Client: The site on this target, a VapC family toxin from a Candidatus Woesearchaeota archaeon, mixes greasy helical side chains with charged residues and exposed loop backbone. How does a nanobody cover the nonpolar parts while satisfying the polar ones?

The target sequence is: MRYCLDSNVIIDMFRGETAIKAKLESMEHYCITPVVLCELFKGAYAAQGKDEAIKLVEAFLHSAELLEFNEHACRLFGQRYASLKQKGKTTQESDLMIACTALSHNCILVTRNTKDFVNVQGLRVISV

The starting nanobody is: EVQLVESGGGLVQAGGSLRLSCVASGITLNNPLTAWYRQPPGNERDWVATILVKRKKYADSVKGRFTVSRDNAKNTLYLQMNSLEPEDTATYYCWDARNMIWGQGTLVTVSS

Here is the predicted structure of the unmutated complex.
Amino acid sequence: MRYCLDSNVIIDMFRGETAIKAKLESMEHYCITPVVLCELFKGAYAAQGKDEAIKLVEAFLHSAELLEFNEHACRLFGQRYASLKQKGKTTQESDLMIACTALSHNCILVTRNTKDFVNVQGLRVISV
Amino acid sequence: EVQLVESGGGLVQAGGSLRLSCVASGITLNNPLTAWYRQPPGNERDWVATILVKRKKYADSVKGRFTVSRDNAKNTLYLQMNSLEPEDTATYYCWDARNMIWGQGTLVTVSS
Repeated sequence: MRYCLDSNVIIDMFRGETAIKAKLESMEHYCITPVVLCELFKGAYAAQGKDEAIKLVEAFLHSAELLEFNEHACRLFGQRYASLKQKGKTTQESDLMIACTALSHNCILVTRNTKDFVNVQGLRVISV
Repeated sequence: EVQLVESGGGLVQAGGSLRLSCVASGITLNNPLTAWYRQPPGNERDWVATILVKRKKYADSVKGRFTVSRDNAKNTLYLQMNSLEPEDTATYYCWDARNMIWGQGTLVTVSS
């Protein structure tokens, strides 16, 4: 079972939050998407102590799988975007890219906020 | 006051073994990510091994020879180094991701 972590889960894990650490101990395989990695590096390059923050992201990558935003994920993005638009629902495009990448790789998405992903058909989402 | 202190380095013959320890004070190593790095003489600091939660990962150059572990009761990170080679000669550092701090390093010299 592959678990795709969103940015807030990773950030709160690094802050040492006990509940998140306990939940992650039950998961055997961590994945992230390119969009999540962009978000992590964006935060790291903006941080006080930027060199250390960059090293933190790099150290995390030694232990996590970076998923490809492949053609299948891109097709899912178009399908889900059109579906949401027809229903008059909005979602951040970056969140939709994360969701479709996780969906295309059959990952369970792990998030702090399931509301952001409730409208993405076929995606399994768990809260931490 | 917040410190990581490595120990266990020294001179060893090729083929030998060493166990490095990294003891934390002022913080708890019970954090999700801790790591070992090494700096060979005249070179940049290279990644050696990581513990992310319970998952252990190793650089290709040490895989099968080195084992990383953590004893939370002793607040200590370990690096067991077996089948040492001269190219393993370096100053070894432990690193704590939560506090983004390094230890002072411990020198390992592997002689042929």

Consultant: We can examine that one mutant at a time. Nothing here is measured in a lab: the structures are computed, and each outcome reflects a model's assessment of the interface. Residues are numbered sequentially along each chain, not by an antibody scheme, and mutations are always in the binder.

Client: Does L52R+K57T+R98K bind less or more avidly than the starting design?

Consultant: Less avidly, by prediction. The binder's Leu52, in CDR2, normally rests against target Met13, Tyr30, Phe60 and Ser63. Its Lys57 meets target His62 and Ser63, and its Arg98, in CDR3, meets target Arg15 and Gly16. The mutant cannot be placed reliably. A charge in the largely nonpolar surroundings of Leu52 is a plausible cause, but the mutations are not separated.

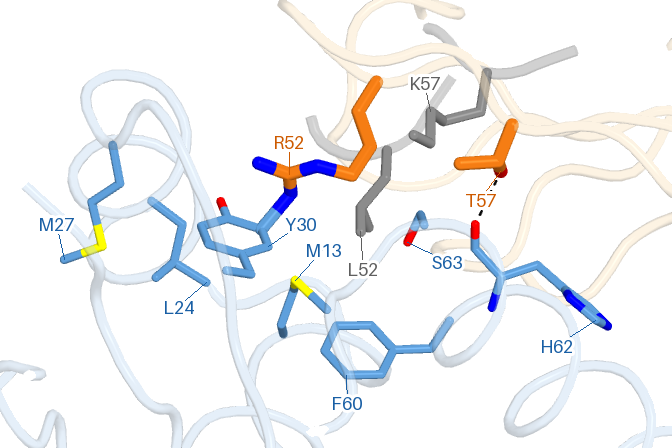
L52R and K57T near target Met13, Tyr30, Phe60, His62 and Ser63, with old side chains gray, new ones orange and target residues blue. These views use one predicted model apiece and draw its polar contacts as dashes; the discussion ignores those that don't recur across predictions.

Client: How does L33F+R55Y fare against the starting design?

Consultant: It is predicted to fare worse. The binder's Leu33, in CDR1, lies against target Ala59 and Phe60, while its Arg55, in CDR2, hydrogen bonds to the backbone of target Glu28. With aromatic rings at both positions, no dependable binding arrangement emerges, so I cannot say which is at fault.

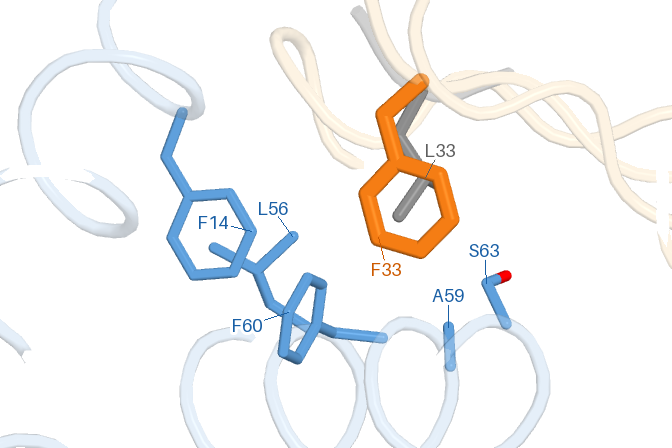
L33F beside target Phe14, Leu56, Ala59 and Phe60.

Client: What does V53L do to binding?

Consultant: It strengthens predicted binding. The binder's Val53, in CDR2, touches target Leu24, Glu25 and Tyr30. Leucine keeps those and also reaches target Met13 and Lys21. Its extra length probably covers more nonpolar surface, which can include the hydrocarbon stem of a lysine. This becomes the best design so far.

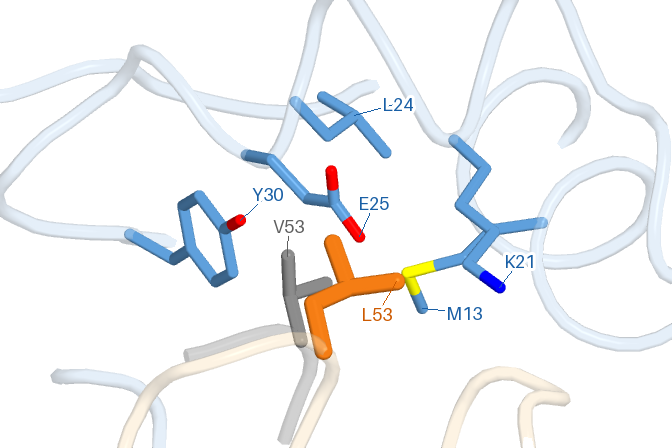
V53L among target Met13, Lys21, Leu24, Glu25 and Tyr30.

Client: Does adding P32S make it bind less or more avidly?

Consultant: Far less avidly, in the model. The binder's Pro32, in CDR1, sits against target Met13 and Phe14, and with serine the complex has no trustworthy arrangement. A small polar side chain likely covers those greasy residues poorly, and the loop may also loosen. Proline stays.

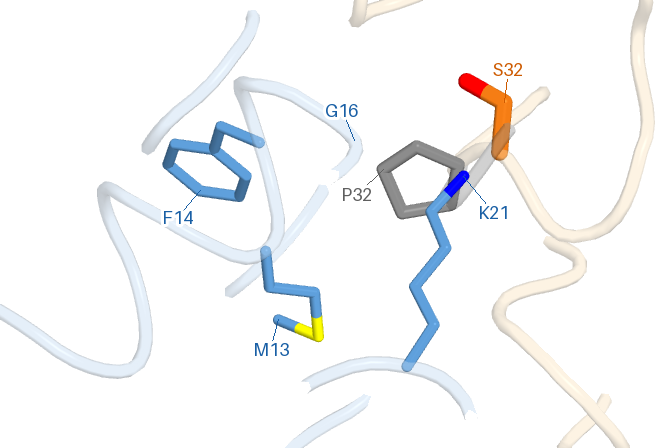
P32S near target Met13, Phe14, Gly16 and Lys21.

Client: How does T50I+L53S compare with the best design so far?

Consultant: It is expected to fare much worse. The binder's Thr50, in CDR2, only grazes target Ala59 and Ser63, whereas its Leu53 lies against target Met13, Lys21, Leu24, Glu25 and Tyr30. The model cannot dock the mutant convincingly. I suspect the loss of leucine's nonpolar bulk, though Ile50 may contribute.

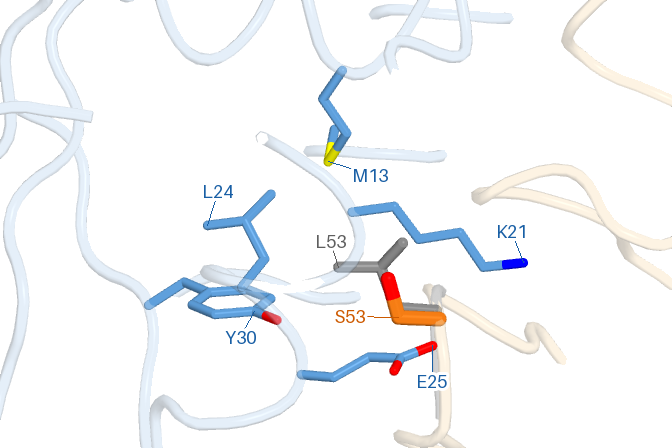
L53S with target Met13, Lys21, Leu24, Glu25 and Tyr30.

Client: What is the effect of P32I+R55K+R98N?

Consultant: Computed binding strengthens. The binder's Ile32 keeps proline's contacts with target Met13 and Phe14 and adds Lys21. At binder position 55, lysine hydrogen bonds to the backbone of target Met27 instead of Glu28, and lies along target Glu28 and Tyr30. The binder's Asn98 gives up arginine's backbone hydrogen bond to target Arg15 and has no stable partner.

Wider nonpolar coverage may help, as may removing a positive charge beside a target arginine, but no single mutation can take the credit. All three carry forward in the best design so far.

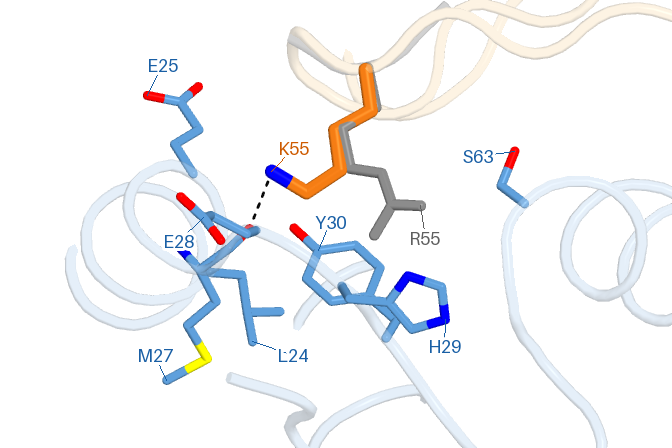
R55K beside target Met27, Glu28 and Tyr30.

Client: Does L33F alone make that design bind less or more avidly?

Consultant: Less avidly, according to the prediction. The binder's Phe33 retains leucine's contacts with target Phe14, Ala59 and Phe60 and adds Leu56. Nearby, however, the binder's Ile32 trades target Phe14 for Gly16, and its Leu53 loses target Met13. The larger ring may unsettle its neighbours in this setting. Leu33 stays.

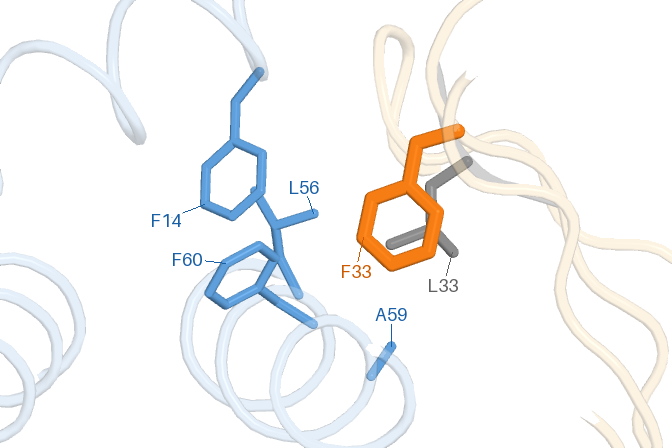
L33F against target Phe14, Leu56, Ala59 and Phe60.

Client: How does K55N fare?

Consultant: About equally, as modelled. The binder's Asn55 keeps the backbone hydrogen bond to target Met27 and the contacts with Glu28 and Tyr30. It adds a hydrogen bond to target Tyr30, and the binder's Asn31 forms one to target Lys21. Such bonds may merely replace bonds to water, and the positive charge appears dispensable. The binder keeps Lys55.

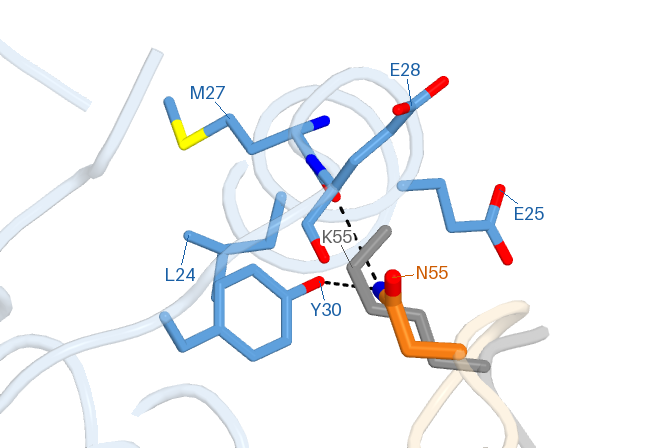
K55N near target Met27, Glu28 and Tyr30.

Client: What does I32W+L53Q+K55Y do to binding?

Consultant: It greatly weakens predicted binding. The binder's Ile32 and Leu53 both cover target Met13 and Lys21, and its Lys55 bonds to the backbone of target Met27. No credible complex is found for the mutant. Tryptophan may be too bulky, glutamine too polar or tyrosine a poor fit, and this mutant cannot distinguish these explanations.

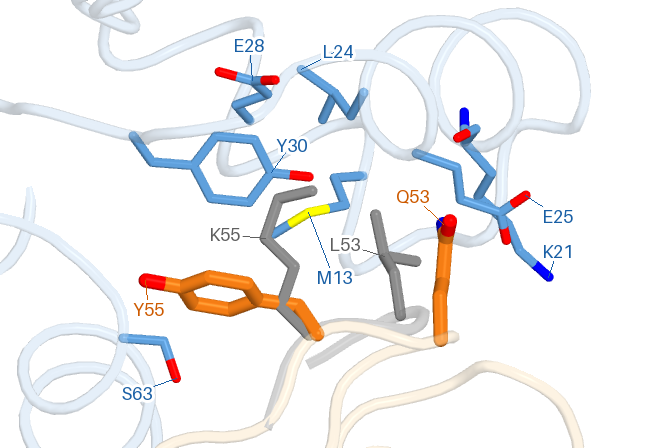
L53Q and K55Y laid onto the earlier design's pose, near target Met13, Lys21, Leu24, Glu25, Glu28 and Tyr30.

Client: Does N30V+L33F bind less or more avidly than the best design so far?

Consultant: More avidly, the model predicts. The binder's Asn30, in CDR1, only brushes target Lys21. Valine settles against target Gly16 and Thr18, and its backbone hydrogen bonds to Lys21. The binder's Phe33 again adds target Leu56, and its Ile32 again trades Phe14 for Gly16. Its Asn98 now hydrogen bonds to the backbone of target Met13 and Phe14.

Since L33F alone was unfavourable, Val30 makes the difference in this pair, perhaps by seating CDR1 against the target's loop. Whether Val30 needs Phe33 is untested. Both enter the best design so far.

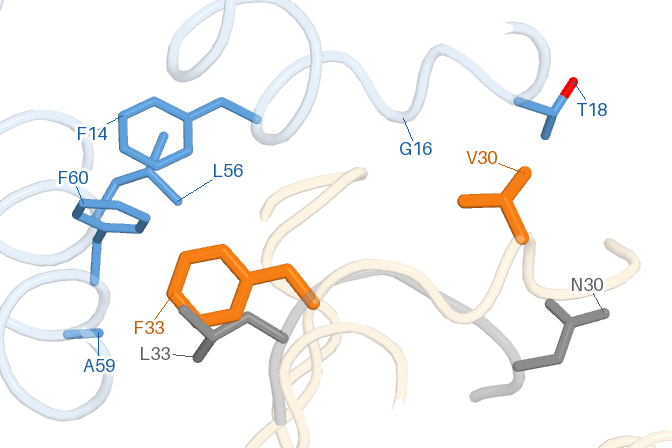
N30V and L33F with target Phe14, Gly16, Thr18, Leu56, Ala59 and Phe60.

Client: How does L53F fare against that?

Consultant: Much worse, by prediction. The binder's Leu53 now touches target Lys21, Leu24 and Glu25, and phenylalanine adds Met13 and Tyr30. But the binder's Val30 loses its backbone hydrogen bond to target Lys21, its Ile32 loses target Met13, and its Asn98 loses target Gly16. The ring seems to gain its contacts by displacing other parts of the interface. Leucine stays.

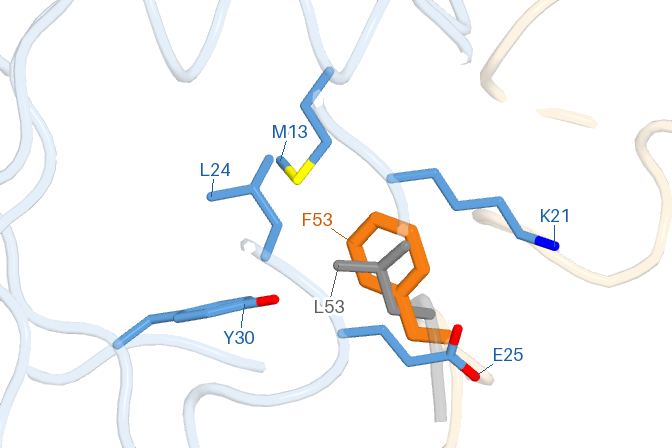
L53F among target Met13, Lys21, Leu24, Glu25 and Tyr30.

Client: What does I32V do?

Consultant: It sharply weakens modelled binding. The binder's Ile32 spans target Met13, Gly16, Glu17, Thr18 and Lys21, while valine reaches only Met13 and Lys21. The binder's Val30 also loses target Thr18, and its Asn98 loses both target Gly16 and the backbone bond to Met13. Valine is just one carbon smaller, which suggests that a close fit here supports the surrounding contacts. Isoleucine stays.

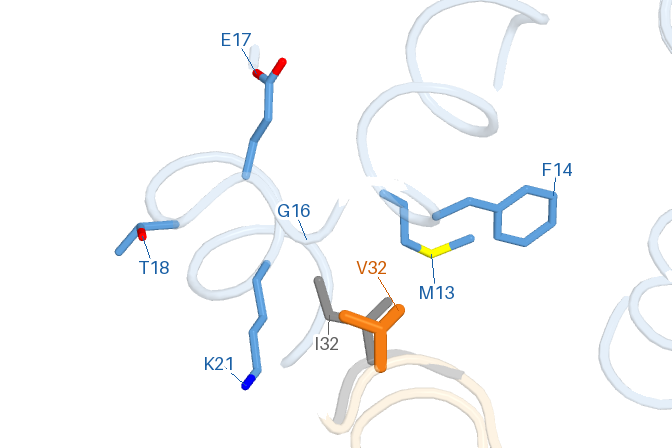
I32V beside target Met13, Gly16, Glu17, Thr18 and Lys21.

Client: Does N99H bind less or more avidly?

Consultant: About equally avidly, as computed. Neither asparagine nor histidine at this CDR3 position makes lasting contact with the target, which probably explains the indifference. The binder keeps Asn99.

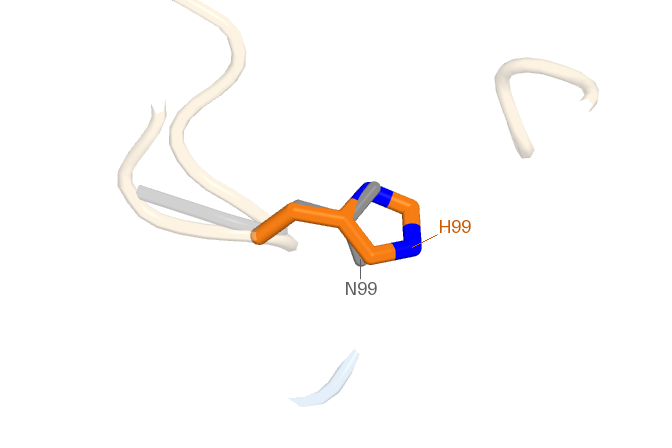
N99H, with no target residue close enough to be drawn.

Client: How does K56P compare with the best design so far?

Consultant: It is predicted to fare about the same. Neither lysine nor proline at this CDR2 position engages the target consistently. The binder's neighbouring Lys55 gains a hydrogen bond to the backbone of target Glu25, without evident benefit. The loop appears to tolerate proline, but the mutation is not carried forward.

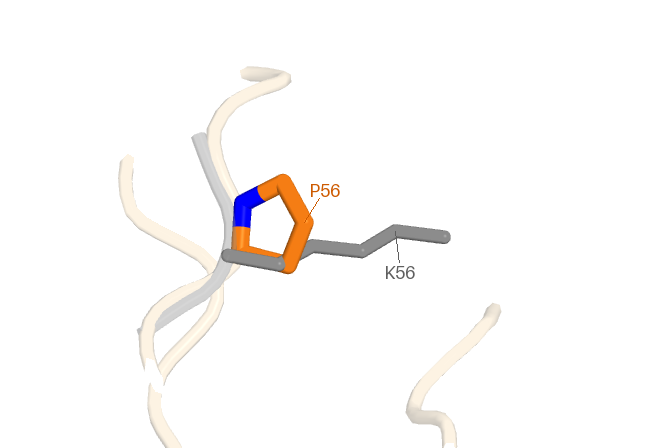
K56P, with no target residue near enough to appear.

Client: What does N31R+K56P+A97G do to binding?

Consultant: Nothing notable; predicted binding holds steady. The binder's Arg31, in CDR1, drops asparagine's faint contact with target Lys21, and Pro56 again has no partner. In CDR3, Gly97 skims target Phe14 and Leu56 as alanine does. The binder's Lys55 gains the backbone bond to target Glu25, while its Val30 loses the bond to target Lys21 and its Asn98 loses target Gly16. Those losses are evidently not always costly. None of these mutations is kept.

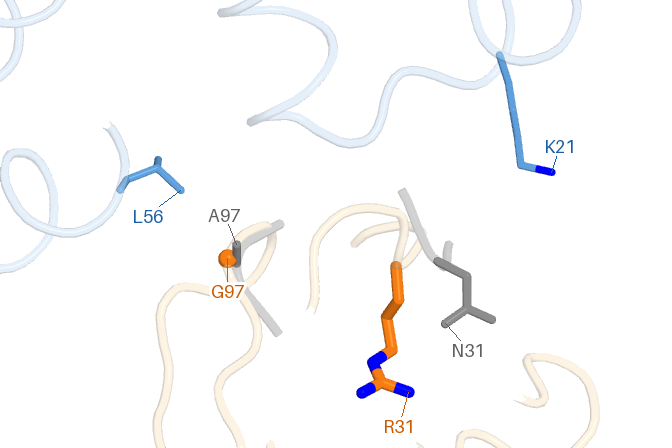
A97G and N31R with target Lys21 and Leu56.

Client: Does T50N bind less or more avidly?

Consultant: Less avidly, the model suggests. Where the binder's Thr50 hardly meets target Ala59 and Ser63, asparagine hydrogen bonds to Ser63. Meanwhile the binder's Val30 loses both target Thr18 and its bond to Lys21, and its Asn98 loses the backbone bond to target Met13. The new bond may shift the nanobody at the expense of the opposite edge of the site. Threonine stays.

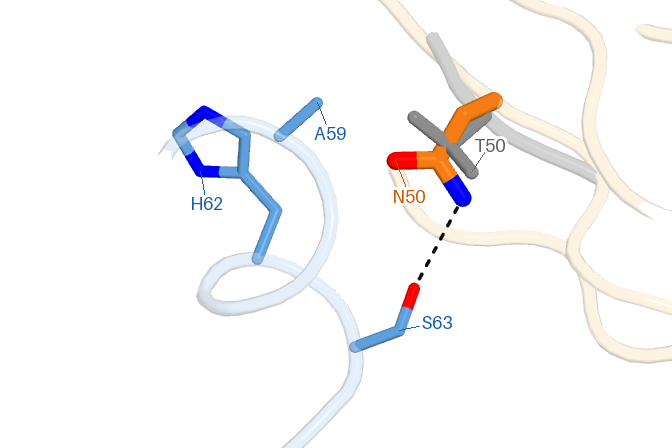
T50N near target Ala59, His62 and Ser63.

Client: How does I32V+F33L+K55N fare?

Consultant: It is expected to fare far worse. The binder's Ile32 normally covers target Met13 and the stretch around Gly16, its Phe33 covers target Phe14, Leu56, Ala59 and Phe60, and its Lys55 bonds to the backbone of target Met27. The mutant's placement is too uncertain to read contacts from. I32V is the leading suspect, being very unfavourable alone, while K55N was neutral in an earlier design. The share of F33L is unknown.

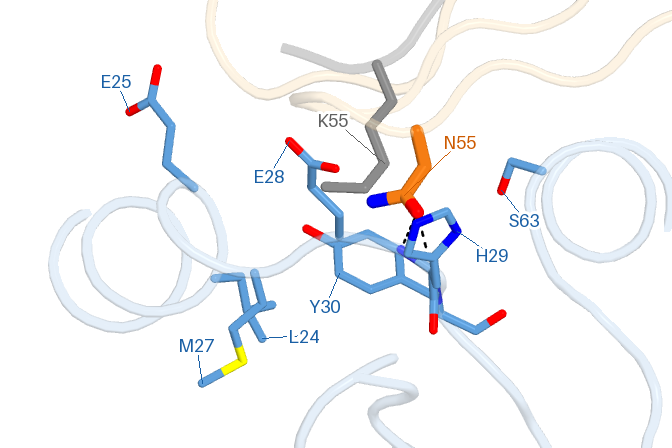
K55N with target Glu25, Met27, Glu28 and Tyr30.

Client: What does I32F+L52N do to binding?

Consultant: It weakens predicted binding severely. The binder's Ile32 and Leu52 both contact target Met13, with Leu52 also against target Tyr30, Phe60 and Ser63. The model settles on no reliable arrangement for the mutant. A rigid ring may not fit where isoleucine does, and an amide likely suits leucine's greasy surroundings poorly. Either could be responsible.

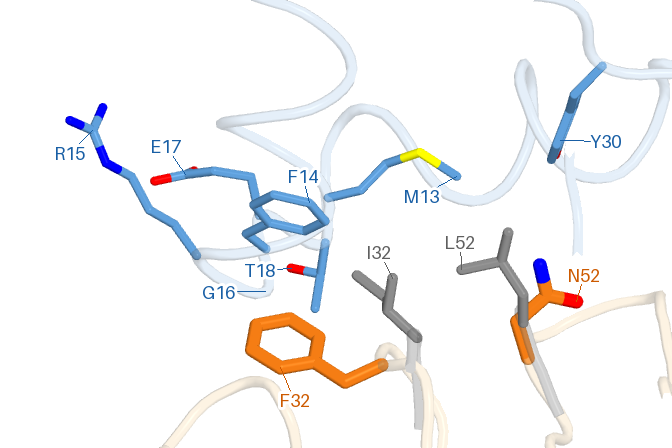
I32F and L52N laid onto the earlier design's pose, near target Met13, Phe14, Gly16, Thr18 and Tyr30.

Client: Does I32V+T50V+K54T bind less or more avidly than the best design so far?

Consultant: Far less avidly, by prediction. The binder's Val32 again reaches only target Met13 and Lys21, with the same losses at Val30 and Asn98 as for I32V alone. In CDR2, replacing Lys54 with threonine removes a salt bridge to target Glu25 and leaves only a glancing contact. The binder's Val50 and Lys57 pick up target His62, which does not compensate. I32V could explain the drop by itself, so the value of the salt bridge remains uncertain.

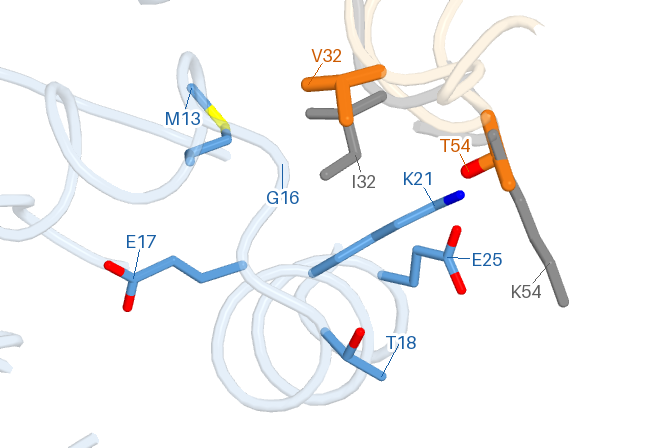
I32V and K54T with target Met13, Gly16, Glu17, Thr18, Lys21 and Glu25.

Client: Which design is best overall?

Consultant: The one carrying N30V+P32I+L33F+V53L+R55K+R98N. Its predicted binding is far better than that of the starting design, and its interface is modelled with confidence.

Its sequence is: EVQLVESGGGLVQAGGSLRLSCVASGITLVNIFTAWYRQPPGNERDWVATILLKKKKYADSVKGRFTVSRDNAKNTLYLQMNSLEPEDTATYYCWDANNMIWGQGTLVTVSS

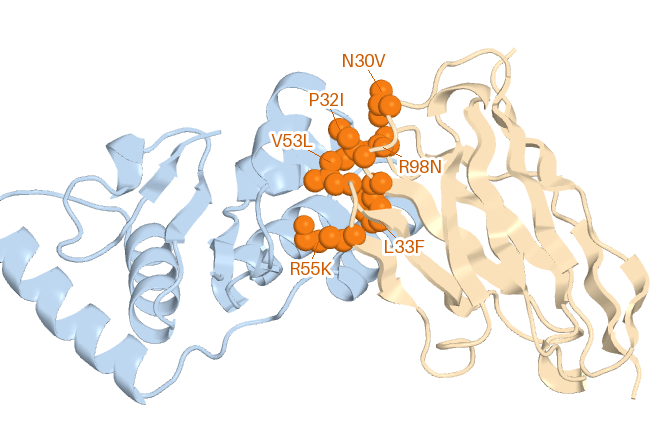
The whole final complex, with the target pale blue, the binder pale orange and side chains that differ from the start as orange spheres.

Client: So what does this target want from a binder?

Consultant: The predictions favour closely fitted nonpolar side chains in CDR1 and CDR2. The clearest cases are binder Ile32, across target Met13 and the Gly16 to Lys21 stretch, and binder Leu53, against target Lys21, Leu24 and Glu25. Binder Val30 suits target Gly16 and Thr18. Binder Phe33 covers target Phe14, Leu56, Ala59 and Phe60, but is favoured only together with Val30. Binder Leu52, against target Met13, Tyr30 and Phe60, seems worth preserving, although it is never changed alone.

Around that core, the modelled interface uses polar partners: binder Asn98 for the backbone of target Met13 and Phe14, lysine or asparagine at binder position 55 for the backbone of target Met27, and binder Lys54 for target Glu25. The binder's Trp47, Trp95, Met100 and Trp102 lie along the target helix from Glu52 to His62, though their importance is untested. Binder positions 56 and 99 tolerate the changes tried.

The predictions disfavour serine or valine at binder position 32, phenylalanine at 53 and asparagine at 50. Less certainly, they disfavour aromatic rings at 32 and polar side chains at 52 or 53. Above all, they argue against gaining a local contact at the expense of the fit around target Met13 and the loop that follows it.